Client: The target is UPF0434 protein Lcho_2556 from Leptothrix cholodnii.

Target sequence: MDTRLMDLLVCPLCKGPLAHDHATHELVCKADRLAFPIRDGIAVMLESQARSIDQPAAESAPADLSS

Starting binder: SMILNMILRMLEKIVKEALRNDDVKEMINRFVIVQNMFLEILERMVRTLRRMGRSGGAMRAMREIERETRRMRRMARRFDRLIIRKLDEQQHNQ

Computed backbone of the complex, before any changes:
Amino acid sequence: MDTRLMDLLVCPLCKGPLAHDHATHELVCKADRLAFPIRDGIAVMLESQARSIDQPAAESAPADLSS
Amino acid sequence: SMILNMILRMLEKIVKEALRNDDVKEMINRFVIVQNMFLEILERMVRTLRRMGRSGGAMRAMREIERETRRMRRMARRFDRLIIRKLDEQQHNQ
Repeated sequence: MDTRLMDLLVCPLCKGPLAHDHATHELVCKADRLAFPIRDGIAVMLESQARSIDQPAAESAPADLSS
Repeated sequence: SMILNMILRMLEKIVKEALRNDDVKEMINRFVIVQNMFLEILERMVRTLRRMGRSGGAMRAMREIERETRRMRRMARRFDRLIIRKLDEQQHNQ
């Protein structure tokens, strides 16, 4: 999907803006703390398939603290 | 399936409306909402058919769903090209 089209998409929950994270291939709603996946060039904007961006690492907290 | 074909007709209506409607933001978000309805129902149907195993009826239904999914993807590509053309026209006229 063209970048200009992605810039026009809004969050399905709050209708707020989405940020395109190229590293994770996600559309991120900062207001709802949700990351929606982009699969095969399709924005999958379903809450049931979104990742929570506030979730701390379940396996272990990093011991690496920036000074 | 009758439900997926109904949603495909909704998508076709949105594509036809987008020919005349220059509010590209509204048209894109409307298309994506209905496209995600398709994906949600598709996921539920695939899950159900996998529980039914490899019966002849389940295999026929899966093939129909695959055809309907390909139709949705073709329509999405056509829609994207239409919207990009409209964005280019709006930029050119400014």

Consultant: All structures and binding changes discussed here are computational predictions, not observations.

Client: If we introduce I84N and L87W into the binder, should we expect it to improve?

Consultant: No, expect a large decline. Originally I84 rests against target D2 and L5, and L87 against target L8; the variant cannot be placed reliably. Polar asparagine or bulky tryptophan may suit those leucines poorly. The start remains the template, our best design so far.

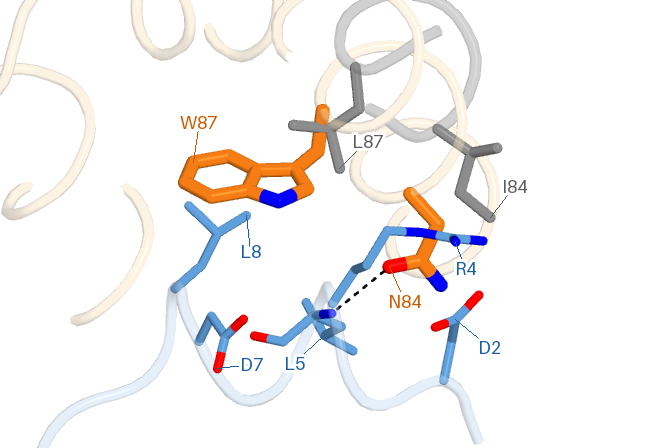
I84N and L87W near target D2, R4, L5 and L8, with old side chains gray, new ones orange and target residues blue. These views use one predicted model apiece and draw its polar contacts as dashes; the description keeps to bonds found in a majority of the models.

Client: Does the N29M, D80I variant bind less well than the template?

Consultant: Yes, far less well in the prediction. Binder N29 hydrogen-bonds to the backbone of target L8 and V10, while binder D80 touches target L5. The variant has no dependable pose, plausibly because methionine cannot replace those bonds.

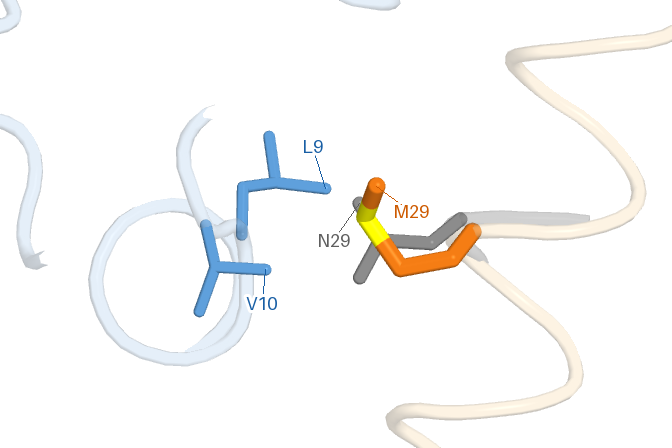
N29M near target L9 and V10, with the old binder overlaid on the new pose.

Client: Is binding preserved with N29Q and R73K?

Consultant: No, predicted binding is reduced. Where R73 only brushes the target, K73 forms a salt bridge with target D40. But binder Q29 loses the backbone bonds, suggesting that even the same amide fits poorly on a longer side chain.

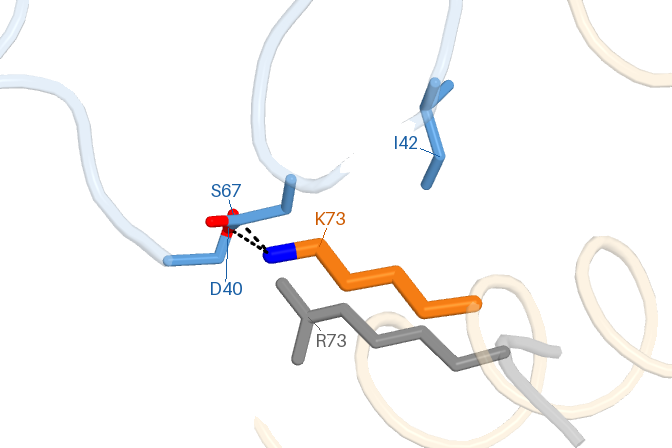
R73K beside target D40, I42 and S67.

Client: Should we expect a gain from I28L and E43M?

Consultant: Yes, a large improvement is expected, and this becomes the template. L28 keeps isoleucine's contacts with target L5, L8 and L9, while M43 lies against target Q49 instead of hydrogen-bonding to it. Binder N36 also gains a bond to the backbone of target A43. Better nonpolar fit may explain it, but neither substitution can be credited alone.

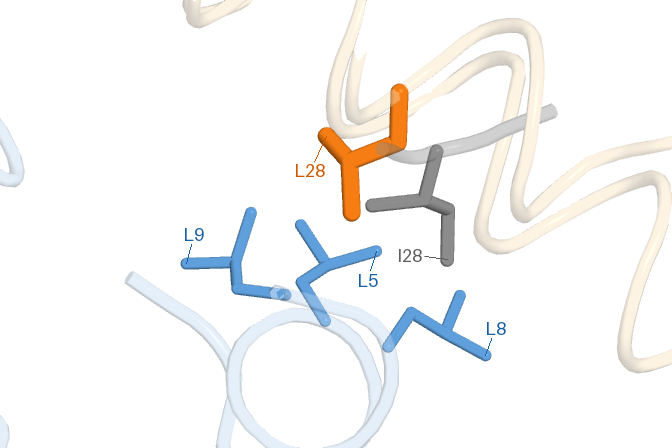
I28L among target L5, L8 and L9.

Client: Does adding I83M and Q91E weaken binding?

Consultant: No, it is predicted to bind better, and both are carried forward. M83 still covers target L5. Q91 only grazes target R4, whereas E91 forms a salt bridge with it, so charge pairing probably contributes.

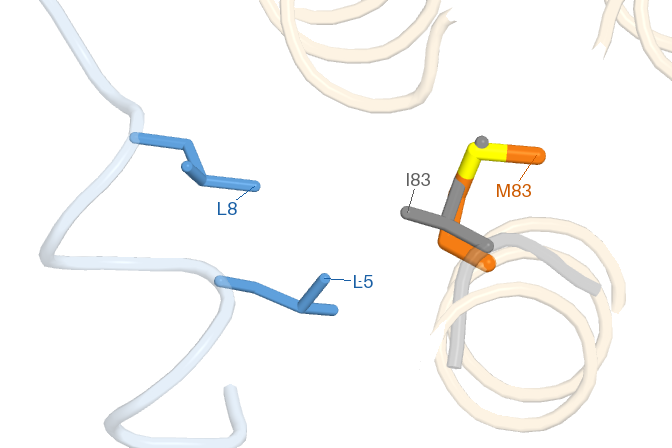
I83M beside target L5 and L8.

Client: Is binding preserved with N36I and R73S?

Consultant: No, modelled binding falls sharply. I36 still touches target M45 and L46 but has no amide to bond with the backbone of A43 and M45. S73 loses the salt bridge that this template's R73 makes with target D40. Either polar loss could matter.

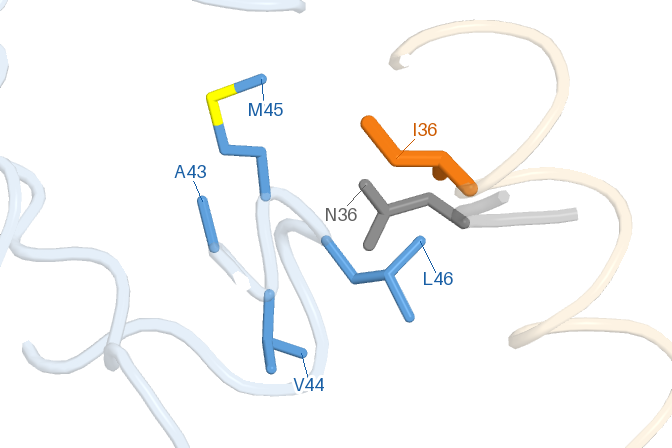
N36I beside target A43, V44, M45 and L46.

Client: If we introduce I33R and R73K, should the binder improve?

Consultant: Yes, improvement is expected, and both join the template. Binder position 33 makes no lasting target contact before or after, and K73 keeps arginine's bridge to target D40. The contacts don't explain this gain.

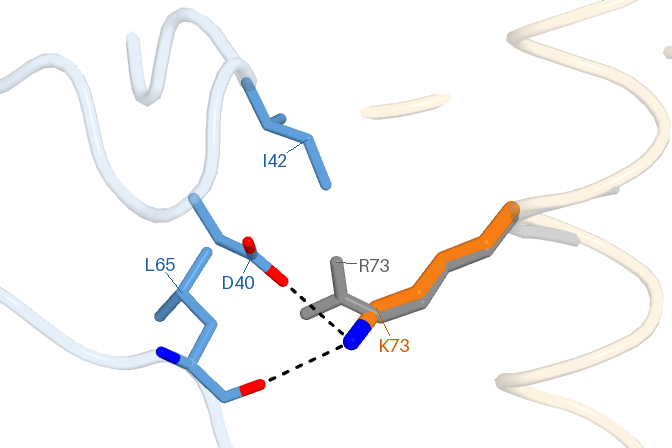
R73K near target D40, I42 and L65.

Client: Does the K73Q, I84Y variant bind less well?

Consultant: Yes, less well by prediction. Y84 keeps isoleucine's contacts and adds hydrogen bonding to target D2, but neutral Q73 gives up the bridge to target D40, and binder L87 leaves target L8. The losses may outweigh the additions.

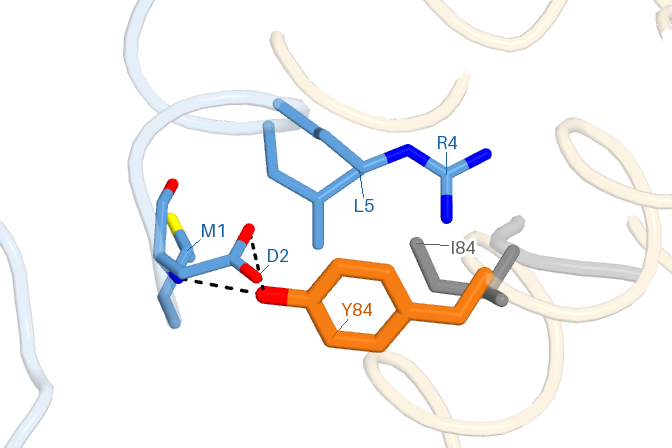
I84Y near target M1, D2, R4 and L5.

Client: Is binding preserved with binder substitutions R9K and I84L?

Consultant: Yes, essentially preserved in the model, so the template stays. Position 9 has no stable target contact either way, and L84 meets target D2 and L5 as isoleucine does. Binder E91 loses its bridge to target R4 without evident net cost.

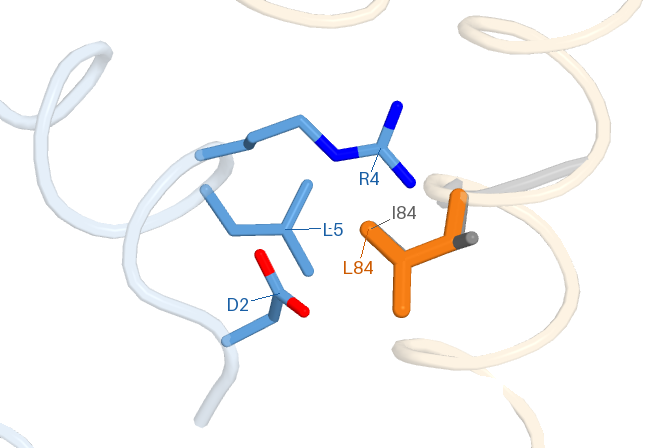
I84L beside target D2, R4 and L5.

Client: Should pairing I84L with M2L improve the binder?

Consultant: No, expect no meaningful change. Neither residue at binder position 2 engages the target, and leucine at 84 again reproduces isoleucine's packing, as befits their similar size and chemistry.

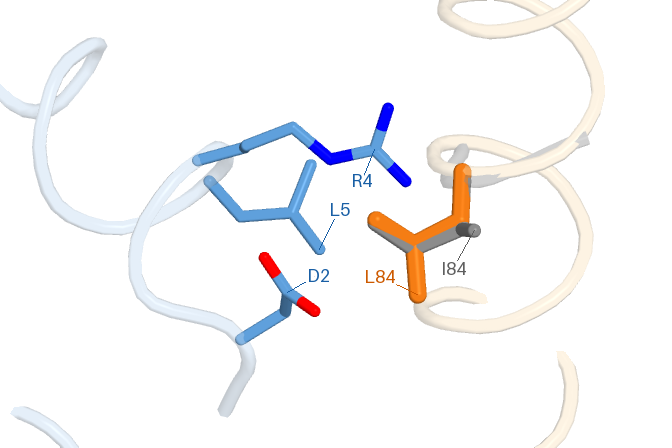
I84L with target D2, R4 and L5.

Client: Does the E66L, D80H variant bind less well than the template?

Consultant: No, it is predicted to bind about as well. Binder position 66 stays out of steady contact. H80 keeps aspartate's contact with target L5 and also reaches target M1, with no apparent benefit.

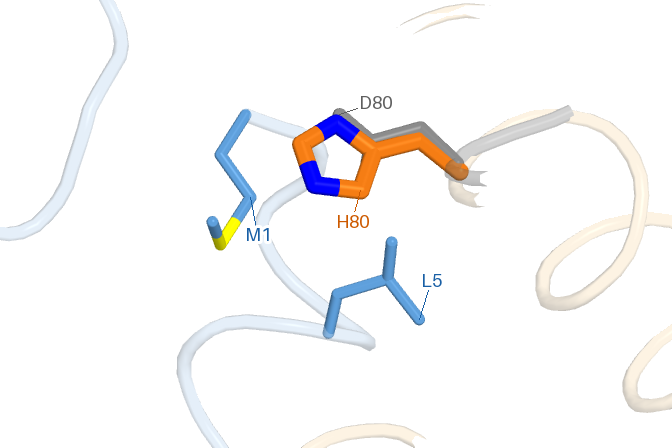
D80H beside target M1 and L5.

Client: Is binding preserved with V24Y and N29Y?

Consultant: No, computed binding is reduced. Y24 only skims target L8, where valine sits snugly. Y29 still bonds to the backbone of target L8 but loses the V10 bond and L9 contact. A large ring seems a poor substitute for the compact amide.

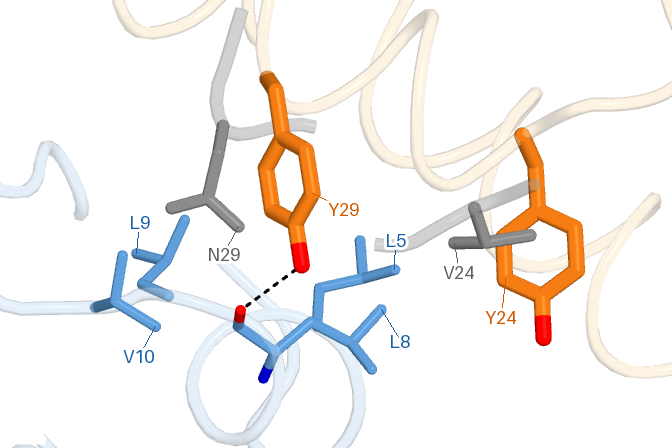
N29Y and V24Y near target L5, L8, L9 and V10.

Client: Should we expect improvement from M43E and D80Y?

Consultant: No, expect a decline. E43 trades methionine's packing for hydrogen bonds to target S48 and Q49, and Y80 adds target M1 to its L5 contact. Binder N36 loses its bond to target A43. This fits round four in suggesting a preference for methionine at 43, though tyrosine may share the blame.

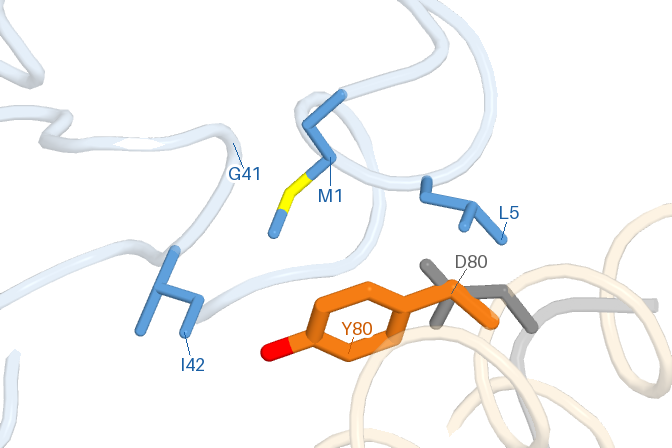
D80Y near target M1, L5, G41 and I42.

Client: Do L19E and I84L weaken binding?

Consultant: No, predicted binding is about the same. Binder position 19 stays clear of the target, and L84 keeps the old contacts. New bonds from binder R50 to the backbone of target S66 and S67 bring no evident gain.

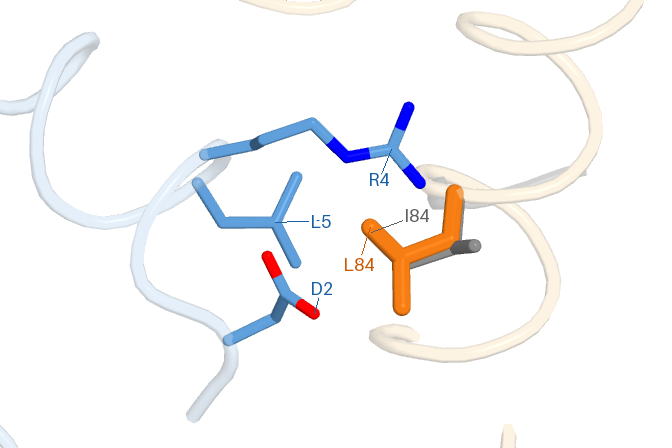
I84L near target D2, R4 and L5.

Client: Is binding preserved with K73V and D80W?

Consultant: No, it is predicted to drop greatly. V73 cannot make lysine's bridge to target D40. W80 adds target M1 to its L5 contact, but binder N29 loses contact with target L9, and binder N36 its bond to target A43. Lost charge and added bulk may both contribute.

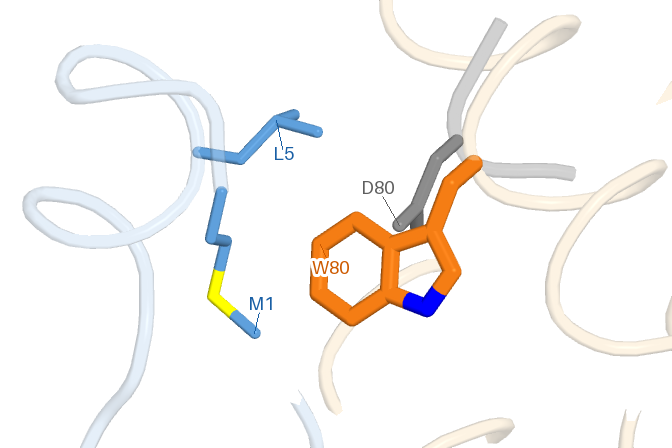
D80W beside target M1 and L5.

Client: If we introduce V24Y and E66S, should the binder improve?

Consultant: No, expect little change. Y24 gives up valine's contact with target L8, while binder L28 picks one up; binder position 66 remains unengaged. This points to N29Y as the likelier cause of the decline in round twelve.

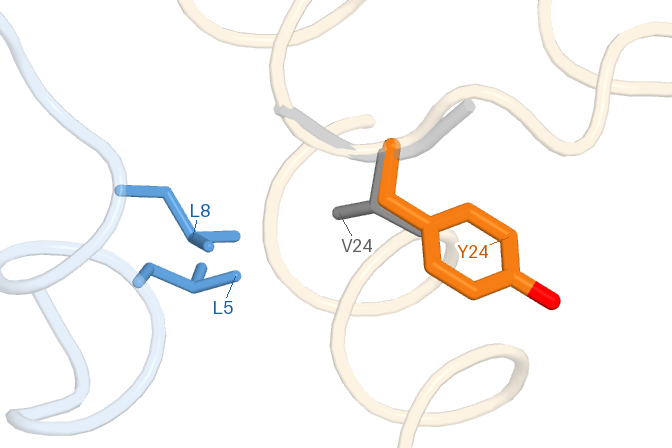
V24Y near target L5 and L8.

Client: Does the V15M, I84L variant bind less well?

Consultant: No, about equally well in the model. Binder position 15 has no persistent target contact either way, and L84 packs as isoleucine does. Binder K73 shifts from target D40 to I42, so that salt bridge may not always be essential.

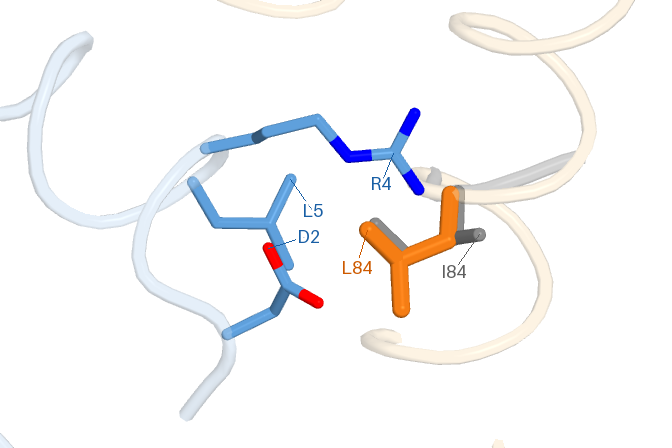
I84L alongside target D2, R4 and L5.

Client: Is binding preserved with N29I and L87W?

Consultant: No, a large loss is predicted, with no trustworthy pose. Isoleucine cannot make N29's bonds to the target backbone, and tryptophan may crowd the place where L87 meets target R4 and L8. Their effects cannot be separated.

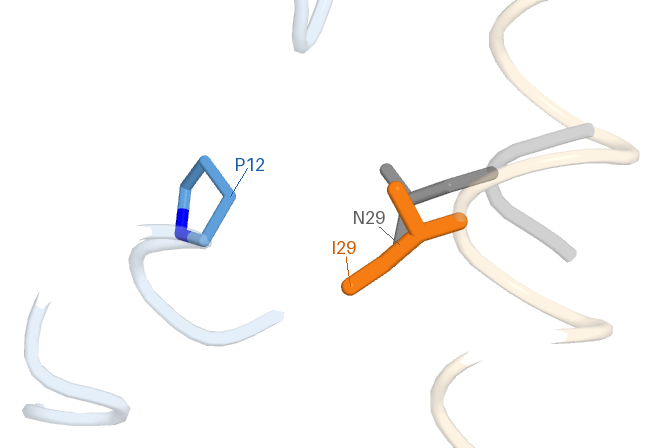
N29I near target P12, with the old binder overlaid on the new pose.

Client: Which design ranks highest overall?

Consultant: The template from round seven, carrying I28L, I33R, E43M, R73K, I83M and Q91E. It has a confidently modelled interface and is predicted to bind far better than the start.

Its sequence: SMILNMILRMLEKIVKEALRNDDVKEMLNRFVRVQNMFLEILMRMVRTLRRMGRSGGAMRAMREIERETRRMKRMARRFDRLMIRKLDEQEHNQ

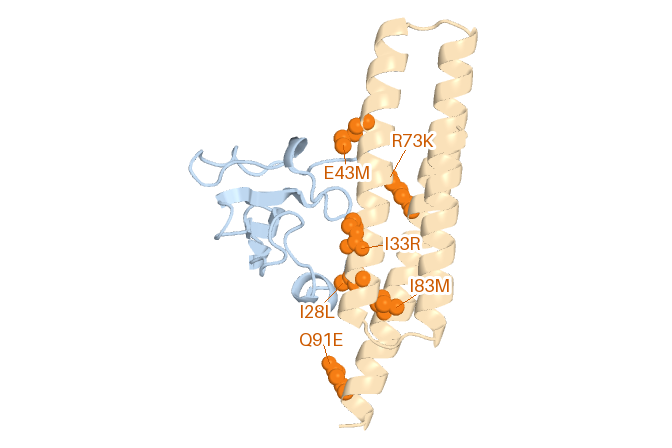
The final complex, target pale blue and binder pale orange, with side chains that differ from the start as orange spheres.

Client: What does this target want from a binder?

Consultant: The predictions favor asparagines at 29 and 36 on the binder's second helix, where short amides bond to the target's loop backbone. Every variant replacing either ranks lower, though each carries another substitution.

They also favor nonpolar, nonaromatic side chains over target L5, L8 and L9: binder L28, V32, M83, L87, and isoleucine or leucine at 84. Methionine appears to suit binder position 43, against target Q49. Around that packing, they favor complementary charges, with binder K73 facing target D40, and binder D88 and E91 facing target R4.

They argue against uncharged residues at binder position 73, tryptophan at 87, and tyrosine or tryptophan at 80, where histidine is tolerated. These too are inferences from paired substitutions. Extra contacts alone do not promise better predicted binding, especially when the asparagines lose their bonds to the target backbone.